Fitting a Nanobody to a Nocardia Recombinase Domain

An acidic surface with exposed hydrocarbon poses a problem for any binder: covering nonpolar groups is favorable, but taking water away from a carboxylate is costly unless another partner replaces it. The target here, a resolvase/invertase-type recombinase catalytic domain-containing protein from Nocardia, offers such a site, spread over loops, strands and a helix. The binder is a nanobody. All structures and outcomes that follow come from computation, and none has been measured by experiment.

Target sequence: MTFLALGYLRTDVSRQQREWDEARIRSLARRLGYDLADTIACDADDPVQVQRLMETVHELDVEAVIVPTADHFDEHTVPAELIKVTDVITVAPEQTFARWSTGALPRHD

Starting nanobody: DVQLQESGGGLVQAGGSLRLSCAASGSILSFHMVGWWRQAPGKEREFVARINNNGVIYLADSVKGRFTISIDSAENTLALQMNRLKPEDTAVYYCFALRGRAYWGQGTQVTVSS

Predicted structure:
């Protein structure tokens, strides 16, 4: 069974690179063997962006969220609450924040 | 606002067939993914089938070879053809569509008797 993934980006972070960021997400998803269902693009000031993403992850049993960089999250940090419910994968640098990690969350310097 | 409405459920004997349809208030081709989930009494919802906007189809292992998912763009509907039905296929079947968030129908009951 092919695992489902969602892309995520903020339009104020991608700016003019949005199409490139979407393409990088698709390319990584394909290389890692995910079925990329959608890339969700959000505006800078939507305070419920991660919460809505987590709702969709739950509703569809999404196995991974793929983002261009951690800069697309508040404080440039992959949210712990998101990692609890799904893997999070950054494209650049390529890094996986696995929900099955033991102990502390991975550093993302 | 997106509205999804399922139809075609009912009671059928094991080995029989049913065809479910899902009508969408907006263009069904505008969604990034559409499909079907089901929920049996006392169980969690489980995936049945989906079509991505690139035309790729995924089916749960339990229904491969028996169920077929399709889009009728002229009728603006999503269909699920269910053949060789088994009692374990008994569930409420929900249509879903994904565009920025997931939208769900109200569900249609399918009951397969032995």
């Amino acid at each position: 069974m092919t695992f489902l993934a969602l892309g995520y980006l903020r339009t104020d972070v991608s700016r003019q690179q949005r199409e490139w960021d979407e393409a990088r997400i698709r390319s990584l998803a394909r290389r890692l063997g995910y079925d990329l269902a959608d890339t969700i693009a959000c505006d800078a000031d939507d305070p419920v962006q991660v919460q809505r993403l987590m709702e969709t992850v739950h509703e569809l049993d999404v196995e991974a969220v793929i983002v261009p960089t951690a800069d697309h999250f508040d404080e440039h940090t992959v949210p712990a609450e998101l990692i609890k419910v799904t893997d999070v994968i950054t494209v650049a640098p390529e890094q996986t924040f696995a929900r099955w990690s033991t102990g502390a969350l991975p550093r993302h310097d | 606002d997106v509205q999804l409405q399922e139809s075609g459920g009912g009671l059928v004997q094991a080995g029989g067939s049913l065809r479910l349809s899902c009508a969408a208030s907006g263009s069904i081709l505008s969604f990034h993914m559409v499909g079907w989930w089901r929920q049996a009494p006392g169980k969690e919802r489980e995936f049945v089938a989906r079509i991505n906007n690139n035309g790729v189809i995924y089916l749960a292992d339990s229904v491969k070879g028996r169920f077929t998912i399709s889009i009728d763009s002229a009728e603006n509907t999503l269909a699920l053809q269910m053949n060789r039905l088994k009692p374990e296929d008994t569930a409420v079947y929900y249509c879903f569509a994904l565009r920025g968030r997931a939208y769900w129908g109200q569900g249609t009951q399918v009951t397969v008797s032995s």

Residues are numbered sequentially along each chain, without an antibody numbering scheme. At the start, the binder's Arg50 and Asn52 engage the target's Asp35, while its His32 and Gly100 hydrogen-bond to the target's Asp38. The binder's Trp37, Phe96, Leu98 and Trp104 gather around the target's helical Leu60. Each step edits the best design so far and is compared with it.

The first step changes the binder's Phe96 to Arg, in CDR3, and predicted affinity is greatly diminished. The phenyl ring rests against the target's Leu60, whereas the variant has no reliable modelled pose. Arginine probably brings a charge into a place suited to hydrocarbon. Phe96 stays.

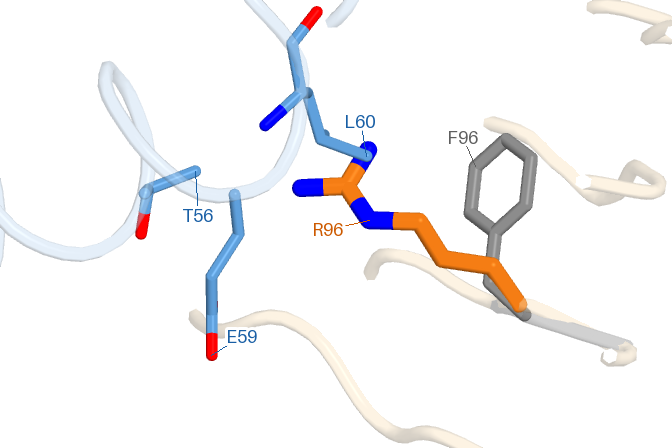
Phe96 to Arg, overlaid on the earlier pose near the target's Thr56, Glu59 and Leu60, with the old side chain gray, the new one orange and target residues blue. Throughout, dashed lines are the polar contacts of just the one model drawn; a bond that most other predictions lack is treated as absent in the text.

The next edit is Tyr58 to His, in CDR2, after which binding is predicted to be stronger. Tyrosine lies against the target's Thr2 and Asp35. Histidine keeps the contact with Thr2 and forms a hydrogen bond to Asp35, so the smaller ring appears to place a donor where the carboxylate can use it. His58 is carried forward.

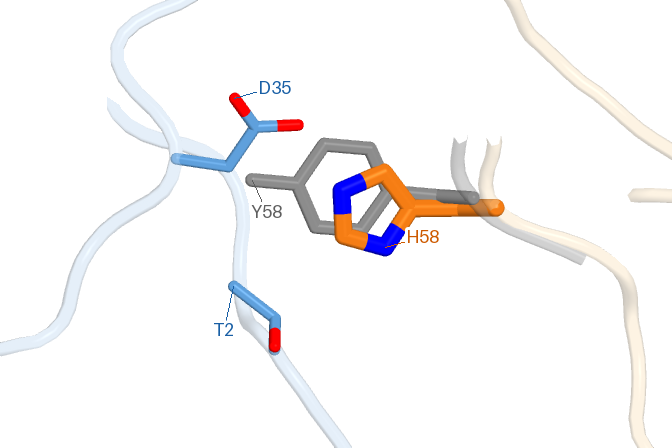
Tyr58 to His beside the target's Thr2 and Asp35.

Following Leu98 to Tyr, in CDR3, the target is expected to be bound far less well. Leucine touches the target's Ala37, Asp38 and Leu60. Tyrosine gives up Ala37, reaches Thr56 and hydrogen-bonds to Asp38, and the binder's Ala102 settles against Leu60. However, the backbone bond from the binder's Gly100 to Asp38 disappears. The bulky ring may gain its own bond by displacing the loop. Leu98 is kept.

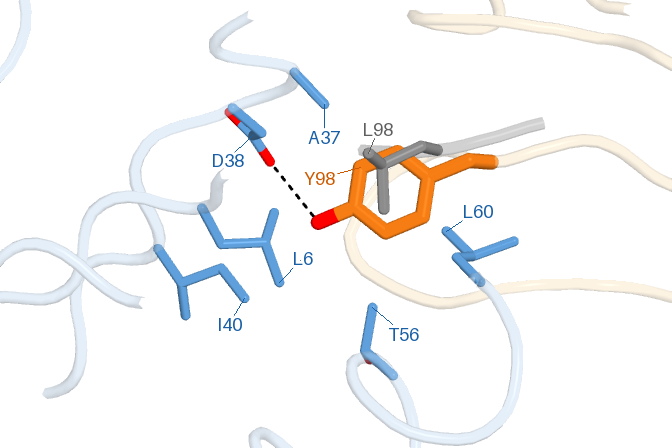
Leu98 to Tyr among the target's Leu6, Ala37, Asp38, Ile40, Thr56 and Leu60.

Under Arg101 to Phe, also in CDR3, computed binding is essentially unaffected. Both side chains lie against the target's Arg52. Removing a positive charge beside another might seem helpful, but this replacement brings no clear benefit, and the edit is not adopted.

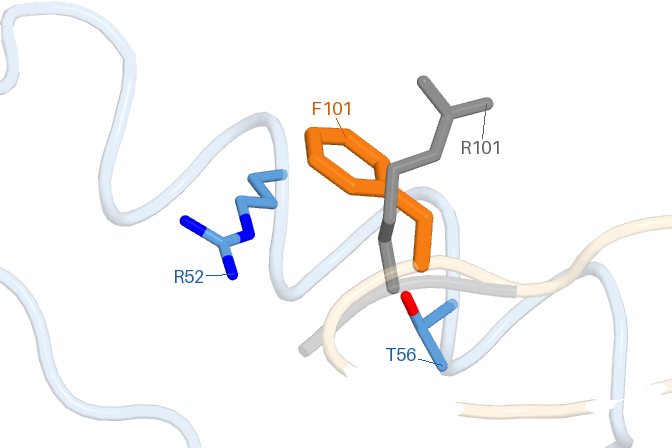
Arg101 to Phe near the target's Arg52 and Thr56.

In terms of predicted binding, the binder's Asn52 to Leu, in CDR2, is a large step backward. The amide hydrogen-bonds to the target's Asp35, and with leucine no dependable pose emerges. Leucine is similar in size but has no side-chain donor, which plausibly leaves the carboxylate short of a partner. Asparagine remains.

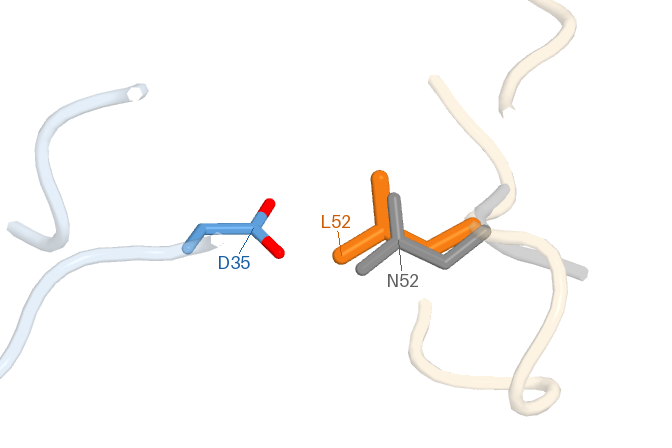
Asn52 to Leu, overlaid on the earlier pose beside the target's Asp35.

With Ala102 to Leu, in CDR3, predicted affinity improves. Alanine only grazes the target's Thr56, Glu59 and Leu60, while leucine lies firmly against them. Although the binder's Leu98 loses its contact with Leu60, the longer side chain seems to cover the helix more fully. Leu102 joins His58 in the best design so far.

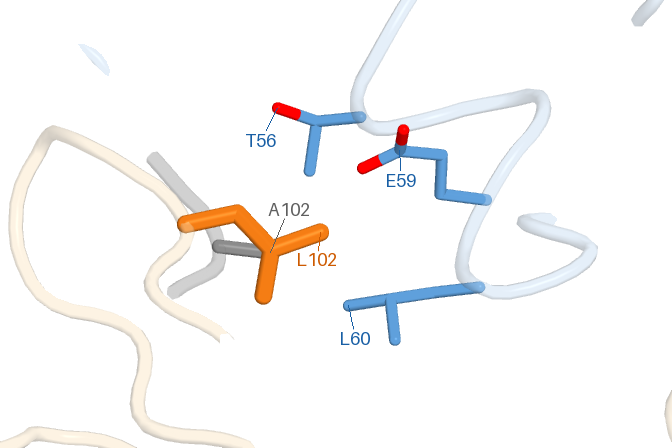
Ala102 to Leu against the target's Thr56, Glu59 and Leu60.

Modelled binding after Leu102 to Gly is much weaker. Leucine's packing against the target's Thr56, Glu59 and Leu60 gives way to a complex that cannot be placed with confidence. Glycine has no side chain to cover the helix and may also loosen the loop. Leucine stays.

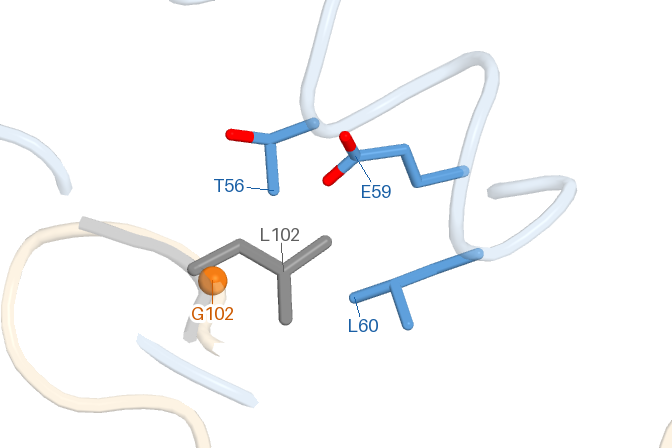
Leu102 to Gly near the target's Thr56, Glu59 and Leu60.

Following Arg99 to Met, in CDR3, the target is predicted to be bound less well. Either residue merely brushes the target's Asp38, so the contacts do not explain the loss. Longer-range attraction between arginine and the acidic surface is one possibility. Arg99 is retained.

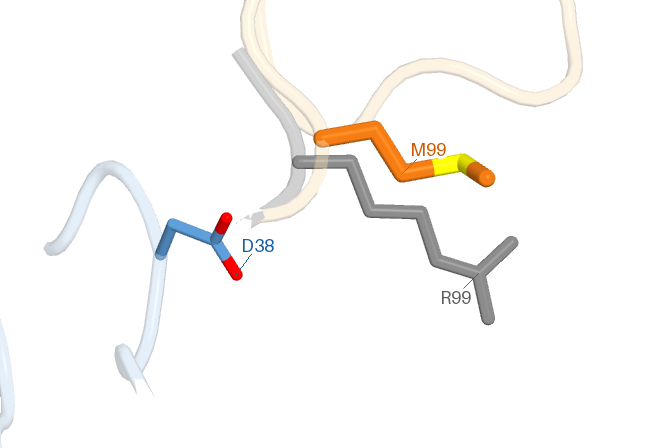
Arg99 to Met near the target's Asp38.

Under His32 to Asp, in CDR1, expected binding is far worse. Histidine both touches the target's Asp38 and hydrogen-bonds to it, while the variant finds no trustworthy pose. The edit would set one carboxylate against another, probably exchanging a bond for repulsion. His32 stays.

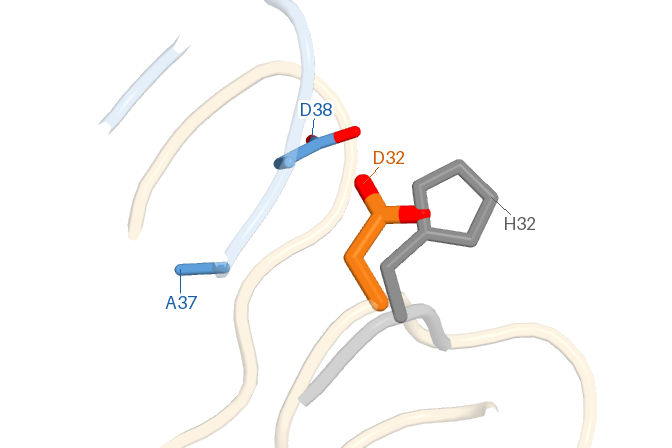
His32 to Asp, overlaid on the earlier pose by the target's Ala37 and Asp38.

Arg50 to Lys, in CDR2, is a major setback for predicted binding. Arginine forms a salt bridge with the target's Asp35, hydrogen-bonds to the backbone of Thr2 and leans on Leu4. With lysine the pose becomes uncertain. Charge alone is apparently insufficient, perhaps because a single amino group cannot span partners as the broad guanidinium group does. The edit is dropped.

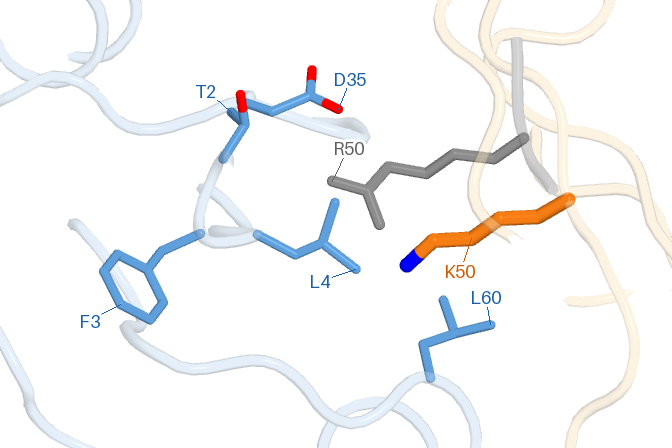
Arg50 to Lys among the target's Thr2, Phe3, Leu4, Asp35 and Leu60.

With Arg50 to Gln, computed affinity is diminished. Glutamine only skims the target's Leu4 and Asp35, without the salt bridge or backbone bond, and the binder's Phe47 leaves the target's Met1. Both replacements suggest a need for arginine's reach and shape, though the contacts do not show why glutamine costs less than lysine. Arg50 remains.

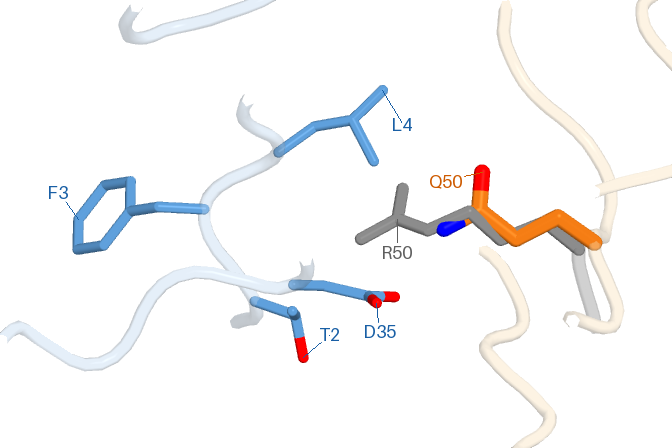
Arg50 to Gln among the target's Thr2, Phe3, Leu4 and Asp35.

Binding after Leu102 to Ile is predicted to be weaker. Isoleucine still meets the target's Glu59 and Leu60 but misses Thr56, and the binder's Trp104 loses contact with Leu60. Since the residues are isomers, the likely cause is shape: isoleucine branches nearer the backbone. Leucine is kept.

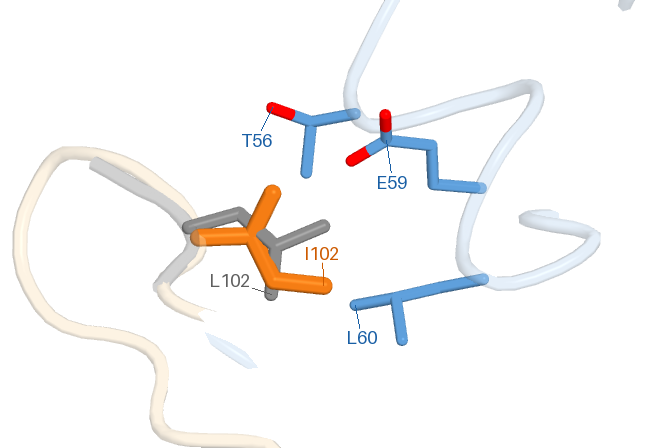
Leu102 to Ile against the target's Thr56, Glu59 and Leu60.

Following Leu102 to Pro, the target is expected to be bound much less well. Proline touches the target's Thr56, Glu59 and Leu60 as leucine does. The binder's Leu98 regains Leu60, while its Arg45 loses Glu59. These shifts hardly account for so large a decline, which may instead reflect proline's constraint on the backbone. Leu102 again stays.

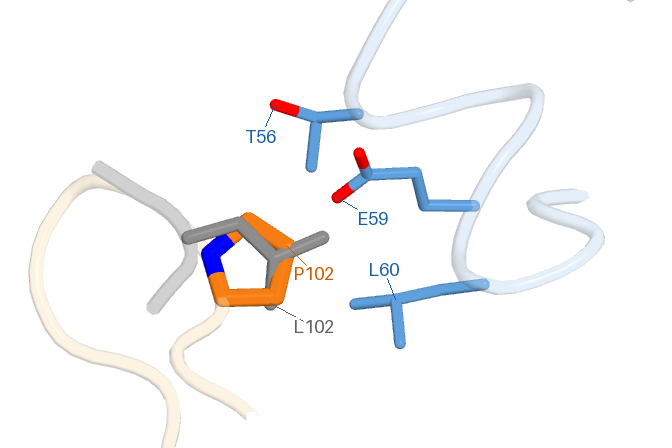
Leu102 to Pro against the target's Thr56, Glu59 and Leu60.

Under Arg101 to Thr, modelled binding is better. Arginine holds its charge close to the target's Arg52, whereas threonine makes no lasting target contact. The binder's Arg45 also leaves the target's Glu59. Relief of repulsion may contribute, but uncharged phenylalanine gave no gain in an earlier design, so a small side chain may matter too. Thr101 is carried forward with His58 and Leu102.

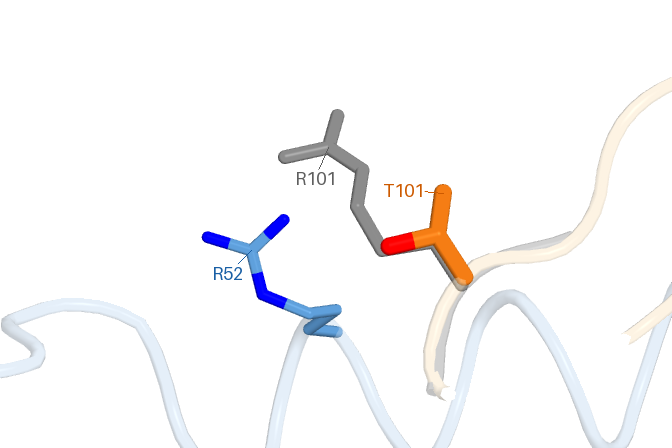
Arg101 to Thr near the target's Arg52.

For predicted binding, Gly100 to Glu, in CDR3, is a large step backward. Glycine's backbone bond to the target's Asp38 is lost, and glutamate scarcely reaches the target's Gln49 and Arg52. Elsewhere, the binder's Asn52 gains the target's Leu36 backbone and Ala37, and its Leu98 trades Ala37 for Thr56. Its Phe47 loses Met1, and its Arg50 loses the bond to Thr2. This rearrangement suggests that the original fit cannot accommodate a large acidic side chain near Asp38. Glycine remains.

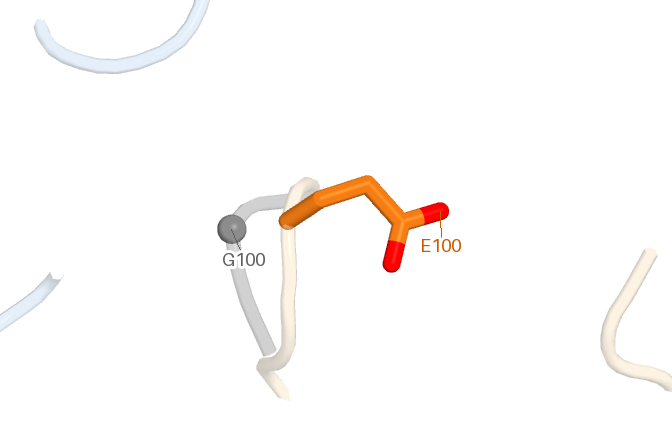
Gly100 to Glu, with the old binder overlaid on the new pose and no target residue close enough to draw.

When the binder's Asn52 to Leu is tried again, now with Thr101 and Leu102 present, predicted affinity is diminished. Leucine touches the target's Asp35 but cannot hydrogen-bond to it. The binder's Arg50 loses both its salt bridge and its bond to Thr2, and its Phe47 leaves Met1. The penalty is milder than before, but again suggests that asparagine supports the polar network around Asp35. The edit is not kept.

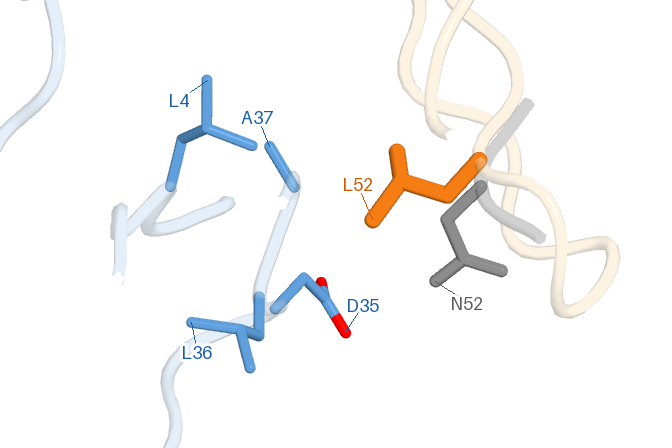
Asn52 to Leu near the target's Leu4, Asp35, Leu36 and Ala37.

The best design overall combines Tyr58 to His, Ala102 to Leu and Arg101 to Thr. It is predicted to bind far better than the starting nanobody, with a confidently modelled interface.

Final nanobody: DVQLQESGGGLVQAGGSLRLSCAASGSILSFHMVGWWRQAPGKEREFVARINNNGVIHLADSVKGRFTISIDSAENTLALQMNRLKPEDTAVYYCFALRGTLYWGQGTQVTVSS

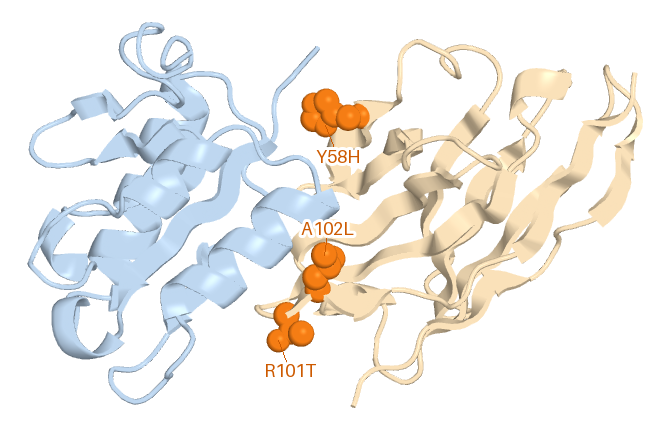
The final complex, with the target pale blue, the binder pale orange and side chains that differ from the start as orange spheres.

Against this target, the predictions favor hydrogen-bond donors facing the acidic loop residues and well-fitted hydrocarbon facing the helix. The target's Asp35 is best served by the binder's Arg50, Asn52 and His58, and its Asp38 by His32 and the backbone of Gly100, with Leu98 alongside and Arg99 nearby. Around the target's Glu59 and Leu60, the favored binder residues are aromatic Phe96 and Leu102, accompanied by Trp37 and Trp104. Binder position 101, near the target's Arg52, does best with small, neutral threonine. The models disfavor acids near Asp38, charge at 96, a bulky ring at 98 and the loss of donors to Asp35, and they penalize even such close substitutes as lysine at 50 and isoleucine at 102.